# A nanobody against a Corynebacterium DUF2020 protein

The surface that this nanobody covers on the Corynebacterium DUF2020 domain-containing protein is built largely from loops, together with the end of a helix near the C terminus. Prolines, leucines and a tyrosine give it a mostly nonpolar character, while an aspartate and exposed backbone groups offer hydrogen bonds.

Target sequence: MAQSAEVNDWSDCPYIGPGWLEETNGQRLTKQGIDTRFPTPACVFWSYQDDPQATVIVRDMPTVDDARAAVDWAAPIDATEPASFDGWEGGRGVVNEHAVYAVQKDTHAVLVWSNQQQTVKSEQIAHEAIANLGL

Starting nanobody: QVQLQESGGGLVQPGGSLRLSCAASGFTSSILWMRWYRQAPGEEREFVAFITASSGSTNYADSVKGRFTISRDNGKNTLYLQMNSLKPEDTAVYFCVATSKGLVQSWGQGTQVTVSS

The two are predicted to dock like this:
Amino acid sequence: MAQSAEVNDWSDCPYIGPGWLEETNGQRLTKQGIDTRFPTPACVFWSYQDDPQATVIVRDMPTVDDARAAVDWAAPIDATEPASFDGWEGGRGVVNEHAVYAVQKDTHAVLVWSNQQQTVKSEQIAHEAIANLGL
Amino acid sequence: QVQLQESGGGLVQPGGSLRLSCAASGFTSSILWMRWYRQAPGEEREFVAFITASSGSTNYADSVKGRFTISRDNGKNTLYLQMNSLKPEDTAVYFCVATSKGLVQSWGQGTQVTVSS
């Protein structure tokens, strides 16, 4: 099963508002797209550079262990610090020059990358996705 | 929970048109987005069209772009699929699917579309 986002449709993200993202991430939103291969579309957002300003993946995995594996894939324990939020647990840190915030609750995993060198924005984006999806 | 019921399927000649409906009931305010899928005999389910509940943004499988239109009447809690220029390869059972807050999916029973001369 693919775990990276690959845009296959240039539509708006259904759970992150474009205005909210632009204001929160502090970067102009020039285009966005989604990956519809999964029940919850992944969302990718750009500013002017080729590297996306943010990428959001939301998964409902077959098992709790599978959700943990997705979080560990995005935020390797040896390269990140613990993260927790409202019953969600996982990791955060800068990995491969991207700020990752990756958390799970039960079988749900929320993985966010941003193009900053600190995870404040990726955390805010994860919280917004969780809230808007009712997780 | 959300309940979905499709209608509007039938037999049509190539080049013809059909309009499918999907009536939603229950906690419809929790719906985040809706989709049409289709499944031909012996095949896996195939994505057809997607619409968001809030903005009405849409997207389509390449095989149906320009021929099919997804739309939604929020006041009537009804999802539509207008299918024009139908081809024999469009023959399938068409399913309406809603994803709601909590990532709960609700599926309709399906409606048969048969395109044949």

All structures and effects on binding described here are computed predictions, not measurements. Residues are numbered sequentially along each chain, not by an antibody convention.

In the starting model, the binder's CDR1 lies against target P14, Y15, P39 to P41 and L133. CDR2 meets target D9, P14 and P41, and CDR3 meets target L133 and L135. Each round mutates the best design so far, called the reference, and is compared with it.

Round 1. F50→Y adds a hydroxyl to the CDR2 ring that rests on target P14 and P41. As a result, predicted affinity decreases sharply. The variant has no reliable bound position, so its contacts are unknown. A plausible cause is that the hydroxyl crowds the prolines or is buried without a hydrogen-bond partner. The starting design remains the reference.

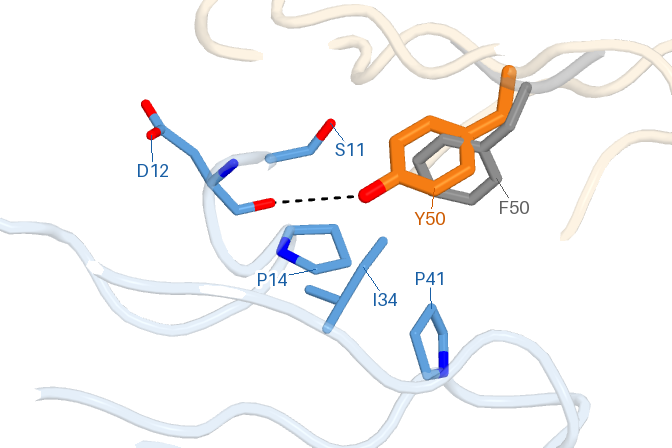
F50→Y beside target S11, D12, P14, I34 and P41, with the old side chain gray, the new one orange and target residues blue. Each close-up shows one of several predicted models, with close polar atoms joined by dashes; the text counts only contacts that most of the models share.

Round 2. Binder L103, in CDR3, lies against the target's terminal L135. Following L103→I, the nanobody is predicted to bind more weakly, and its placement becomes uncertain. Isoleucine is as large and as nonpolar as leucine but branches nearer the backbone, which suggests that shape matters here. Leucine stays.

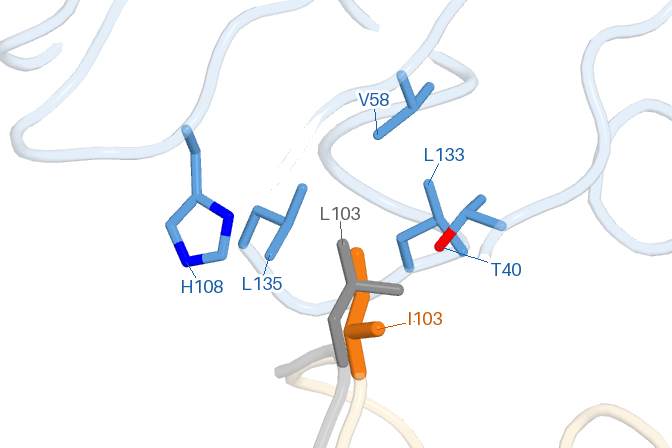
L103→I with target T40, V58, H108, L133 and L135.

Round 3. G102→L and L103→I together alter the binder glycine whose backbone hydrogen-bonds to that of target L133, and the leucine touching target L135. Predicted binding, given both mutations, drops steeply, and no dependable complex emerges. Because L103→I alone costs less, the added side chain at 102 probably does further harm. Neither is kept.

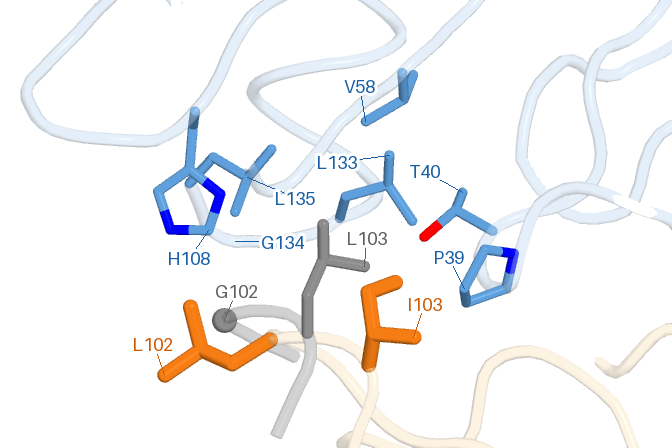
G102→L and L103→I with target P39, T40, V58, H108, L133, G134 and L135.

Round 4. G102→P changes only the glycine that pairs with the backbone of target L133. With proline in place, the target is predicted to be engaged far less well than by the reference, and the binding geometry is unresolved. Proline lacks an amide hydrogen and restricts the backbone, either of which could disrupt the pairing. Glycine is retained.

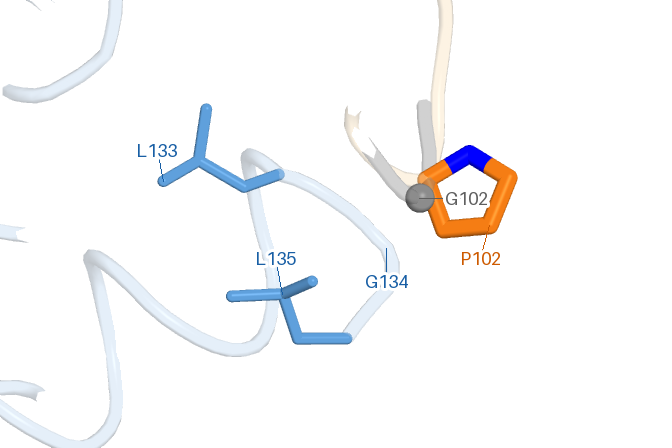
G102→P with target L133, G134 and L135.

Round 5. K101→M and G102→W replace two CDR3 residues that meet target L133, one by packing and the other through its backbone. In the prediction, the pair seems to hurt binding badly, leaving no trustworthy arrangement of the chains. An indole may not fit where the backbones approach, although its effect cannot be separated from the loss of lysine. Both are discarded.

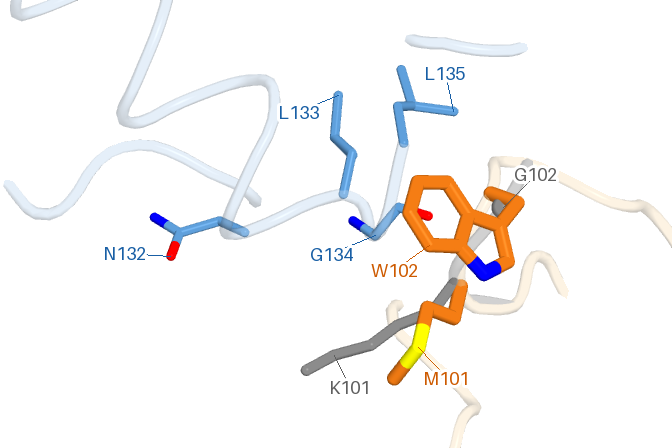
K101→M and G102→W, overlaid on the reference pose, with target N132, L133, G134 and L135.

Round 6. F50→I exchanges the binder's ring on target P14 and P41 for a branched aliphatic group. As a result, computed affinity decreases greatly, and the nanobody cannot be placed with confidence. Proline rings pack well against aromatic faces, and isoleucine probably lacks both the reach and the flat surface. F50 stays.

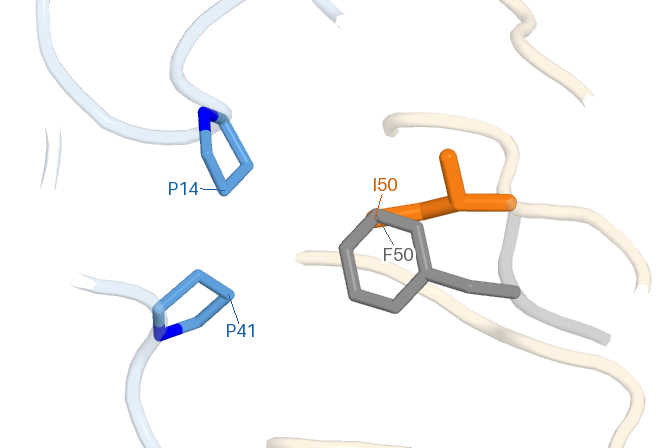
F50→I with target P14 and P41.

Round 7. Binder W33, in CDR1, spans target P14, Y15, T40, P41 and L133. Following W33→Y, the nanobody is expected to bind much more weakly. No new contacts can be assigned reliably. The indole bridges three separate stretches of the target chain, which a single ring is probably too small to do, and the reference keeps it.

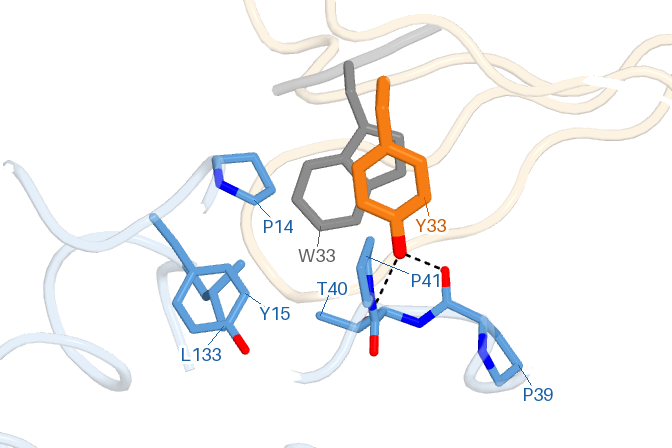
W33→Y with target P14, Y15, P39, T40, P41 and L133.

Round 8. R35→L removes a CDR1 arginine that leans on target P39 and hydrogen-bonds to its backbone. Modelled binding, given this mutation, drops. The leucine makes no lasting contact with the target, although binder L103 gains one with target L133. Leaving P39 uncovered is the likely cost, and the mutation is set aside.

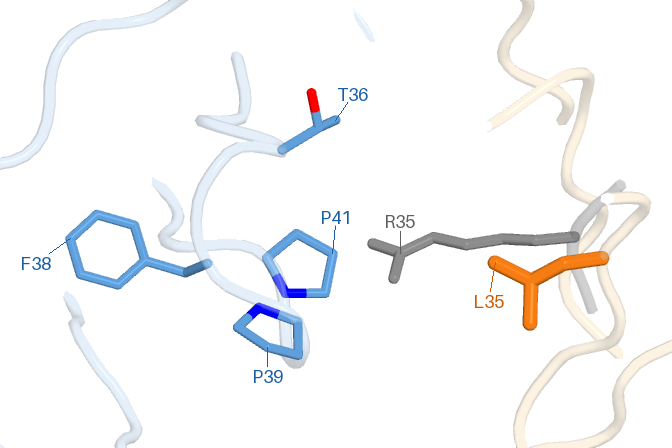
R35→L with target T36, F38, P39 and P41.

Round 9. L32→F enlarges a CDR1 residue touching target L133, while L103→V shortens the CDR3 residue touching target L135. With both in place, predicted engagement is far poorer than for the reference, with no well-defined complex. Crowding at 32 or lost reach at 103 could be responsible, but neither mutation is tested alone. Both leucines remain.

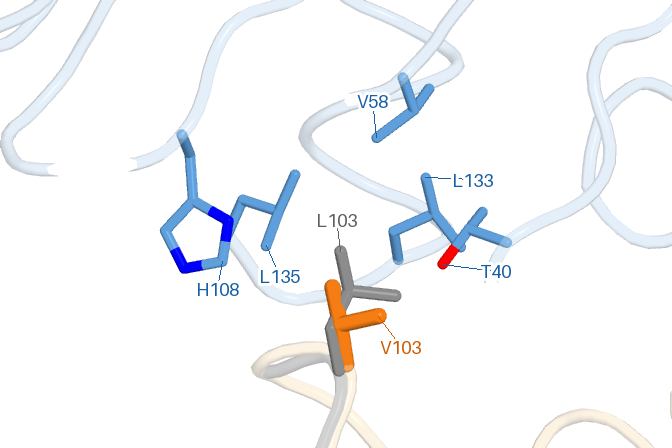
L103→V with target T40, V58, H108, L133 and L135.

Round 10. K101→R preserves the charge of a binder residue resting on target L133. The mutation seems to hurt predicted binding. Arginine hydrogen-bonds to the backbone of target A131 and N132 and packs against G134 instead of L133, while binder F50 loses target P14. The new bonds may shift the nanobody at the expense of packing elsewhere. Lysine is retained.

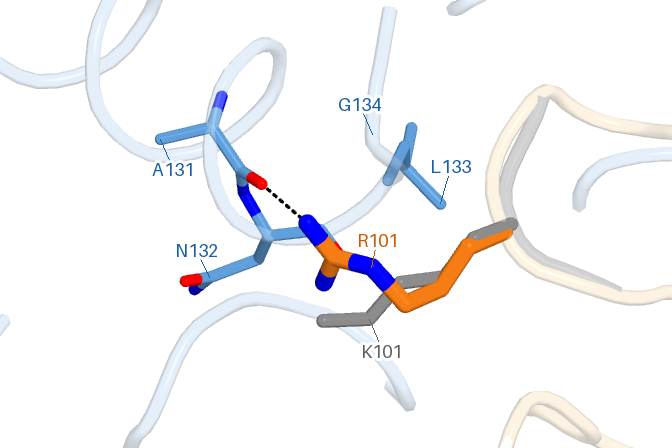
K101→R with target A131, N132, L133 and G134.

Round 11. R35→Y puts a phenol in place of the binder arginine that holds target P39 by packing and a hydrogen bond. As a result, predicted affinity decreases. Tyrosine only grazes P39, perhaps because its long, rigid ring cannot settle against this loop. New contacts from binder K101 to target G134 and from binder L103 to target L133 do not compensate, so the reference stands.

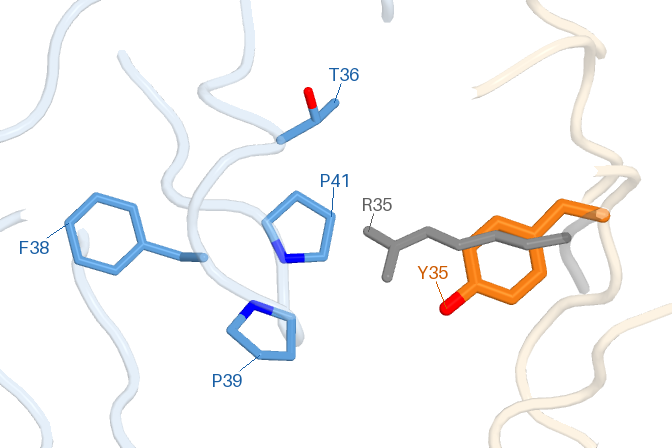
R35→Y with target T36, F38, P39 and P41.

Round 12. F50→L keeps the binder position facing target P14 and P41 nonpolar but removes its ring. Following this mutation, the modelled nanobody binds more weakly. Leucine has no consistent partner on the target, though binder L103 picks up target L133. Nonpolar character alone appears insufficient without the reach of phenylalanine, which stays.

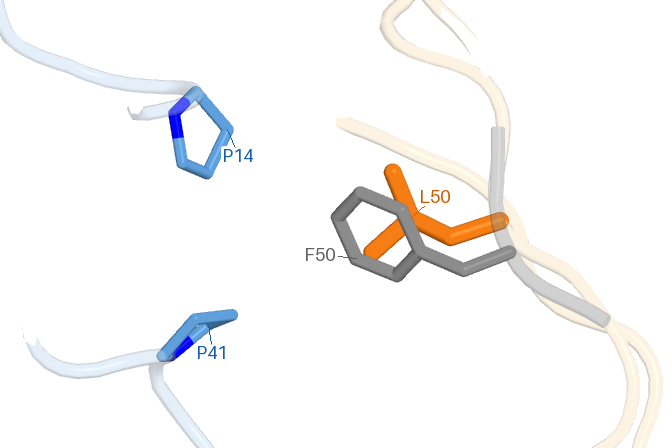
F50→L with target P14 and P41.

Round 13. L103→F introduces a ring where the binder's leucine meets target L135. Computed binding, given the larger residue, drops steeply, and no bound orientation is convincing. Taken with the isoleucine result, this suggests a space that selects for both size and branching. The mutation is not carried forward.

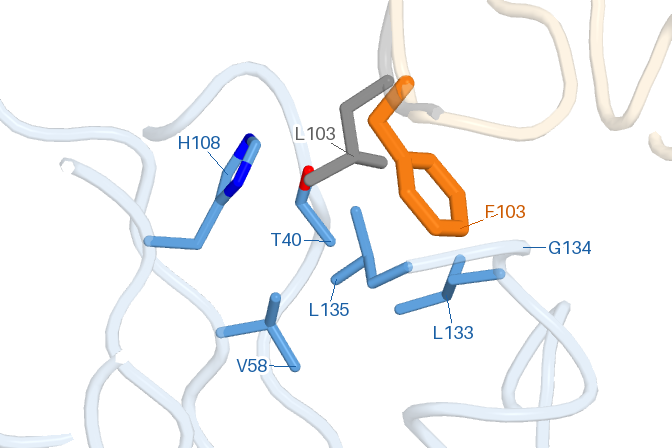
L103→F, overlaid on the reference pose, with target T40, V58, H108, L133, G134 and L135.

Round 14. G102→S adds a small polar side chain at the binder's backbone link to target L133. With serine in place, the target is predicted to be engaged much less well than by the reference, and the contacts are uncertain. Since even serine is costly, the position probably needs the close approach or backbone angles that glycine allows. Glycine remains.

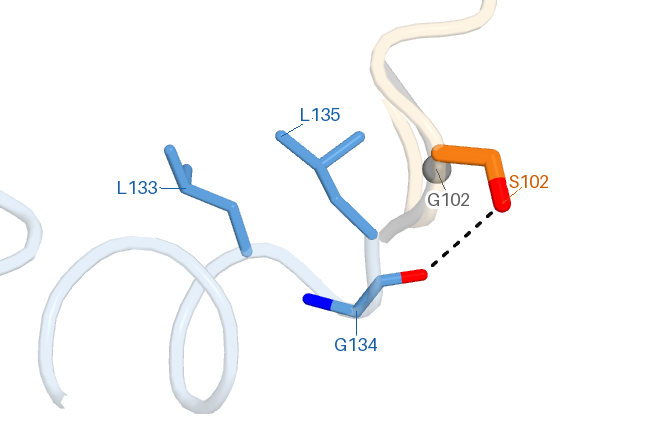
G102→S with target L133, G134 and L135.

Round 15. W33→F substitutes a phenyl ring for the binder indole covering target P14, Y15, T40, P41 and L133. This seems to hurt computed binding severely, and the nanobody finds no secure placement. Phenylalanine and tyrosine fare alike, pointing to loss of the broad indole, more than any effect of a hydroxyl, as the cause. W33 is kept.

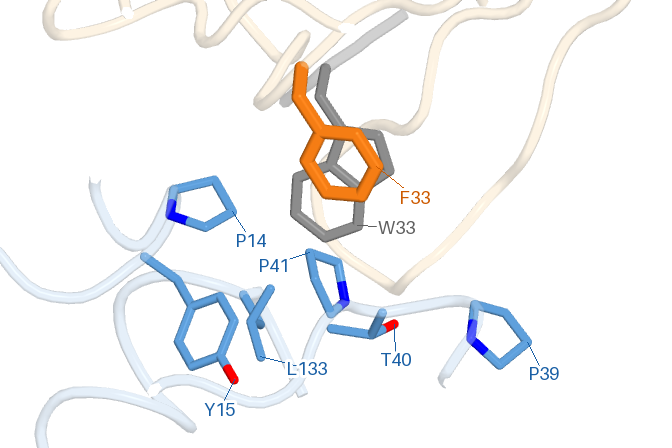
W33→F with target P14, Y15, P39, T40, P41 and L133.

Round 16. M34→E changes a CDR1 residue with no stable target contact, and T52→V changes a CDR2 residue lying on target P14. As a result of the pair, predicted affinity increases. V52 still touches P14, and E34 has no regular partner on the target. Replacing threonine's hydroxyl with a methyl may suit the nonpolar proline, but the unchanged contacts do not explain the gain, and neither mutation can be credited alone. The double mutant becomes the reference.

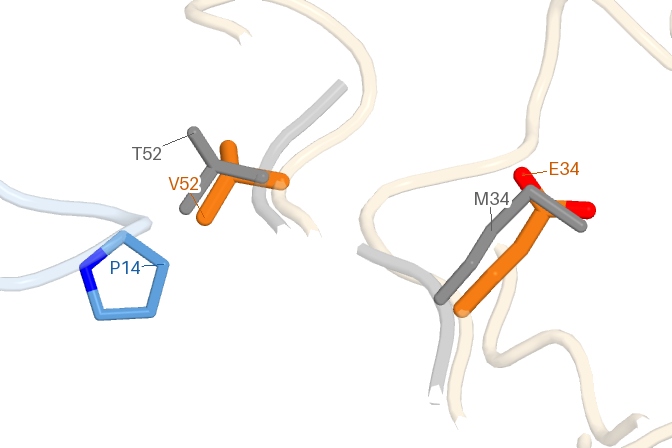
M34→E and T52→V with target P14.

Round 17. N59→S shortens the CDR2 residue that sits against target D9. Following this mutation, the nanobody is predicted to bind more strongly. Serine keeps the contact and adds a hydrogen bond to D9, plausibly because its hydroxyl is better placed than the longer amide. Elsewhere, binder R35 gains hydrogen bonds to the backbone of target T36 and F38, framework F47 meets target T36, and binder K101 leaves target L133. A wider adjustment of the interface may therefore contribute. S59 joins E34 and V52 in the reference.

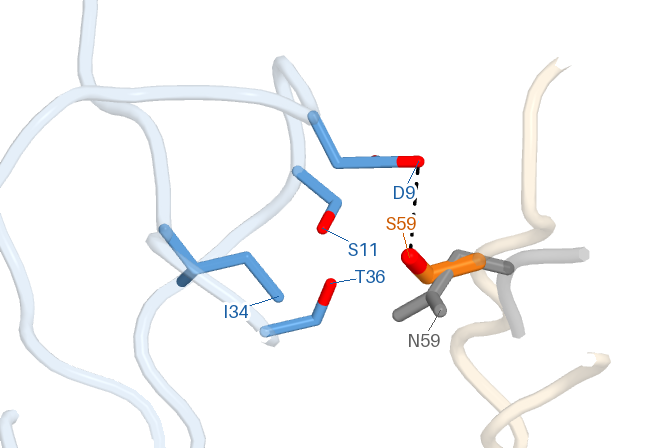
N59→S with target D9, S11, I34 and T36.

Round 18. R35→H replaces a binder arginine that now hydrogen-bonds to the backbone of target T36, F38 and P39, besides resting on P39. Predicted binding, given histidine, rises. H35 keeps the packing on P39 without any of those bonds. Binder S59 gains a hydrogen bond to target S11, and binder L103 loses its contact with target H108. The compact ring may cover the proline, as leucine and tyrosine do not, while avoiding the cost of partly burying a charge. Those two were tested in the starting design, however, so the comparison is imperfect. H35 is kept.

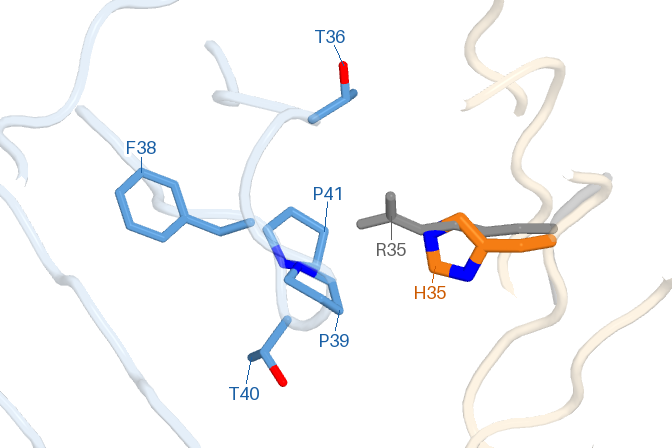
R35→H with target T36, F38, P39, T40 and P41.

The best design overall carries M34→E, R35→H, T52→V and N59→S. It is predicted to bind far better than the starting nanobody, and its interface is modelled with confidence.

Final nanobody: QVQLQESGGGLVQPGGSLRLSCAASGFTSSILWEHWYRQAPGEEREFVAFIVASSGSTSYADSVKGRFTISRDNGKNTLYLQMNSLKPEDTAVYFCVATSKGLVQSWGQGTQVTVSS

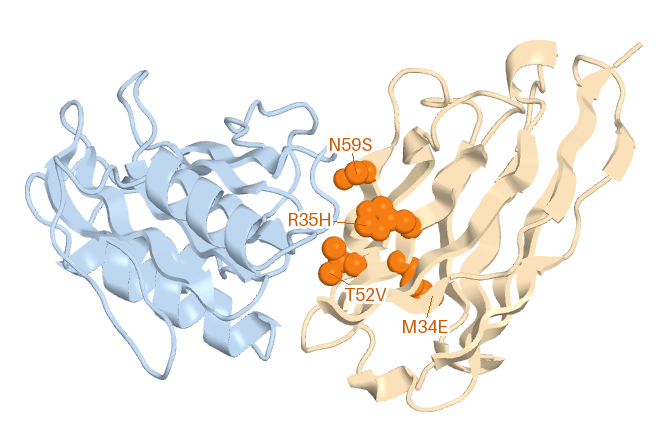
The whole final complex, with the target pale blue, the binder pale orange and the side chains that differ from the start as orange spheres.

For this target, the predictions favor a closely fitted nonpolar centre. Binder position 33 calls for tryptophan, bridging target P14, Y15, T40, P41 and L133. Position 50 calls for phenylalanine, which in the final model lies on target I34 and P41. In CDR3, glycine at 102 pairs with the backbone of target L133, and leucine at 103 fits among target T40, L133 and L135. Binder L32 on target L133 and binder F47 on target T36 complete the packing, though neither is tested in isolation.

Around this centre, the predictions favor compact side chains: histidine at 35 against target P39, and serine at 59 bonding to target D9 and S11. Valine at 52, on target P14, is supported only together with glutamate at 34.

The changes they disfavor are smaller rings at 33, aliphatic residues or a hydroxylated ring at 50, leucine or tyrosine at 35, arginine at 101, replacement of the glycine at 102, and altered branching or added bulk at 103. Extra hydrogen bonds are no guarantee of better predicted binding on this surface, and they appear most useful when the packing against the target's prolines and leucines is preserved.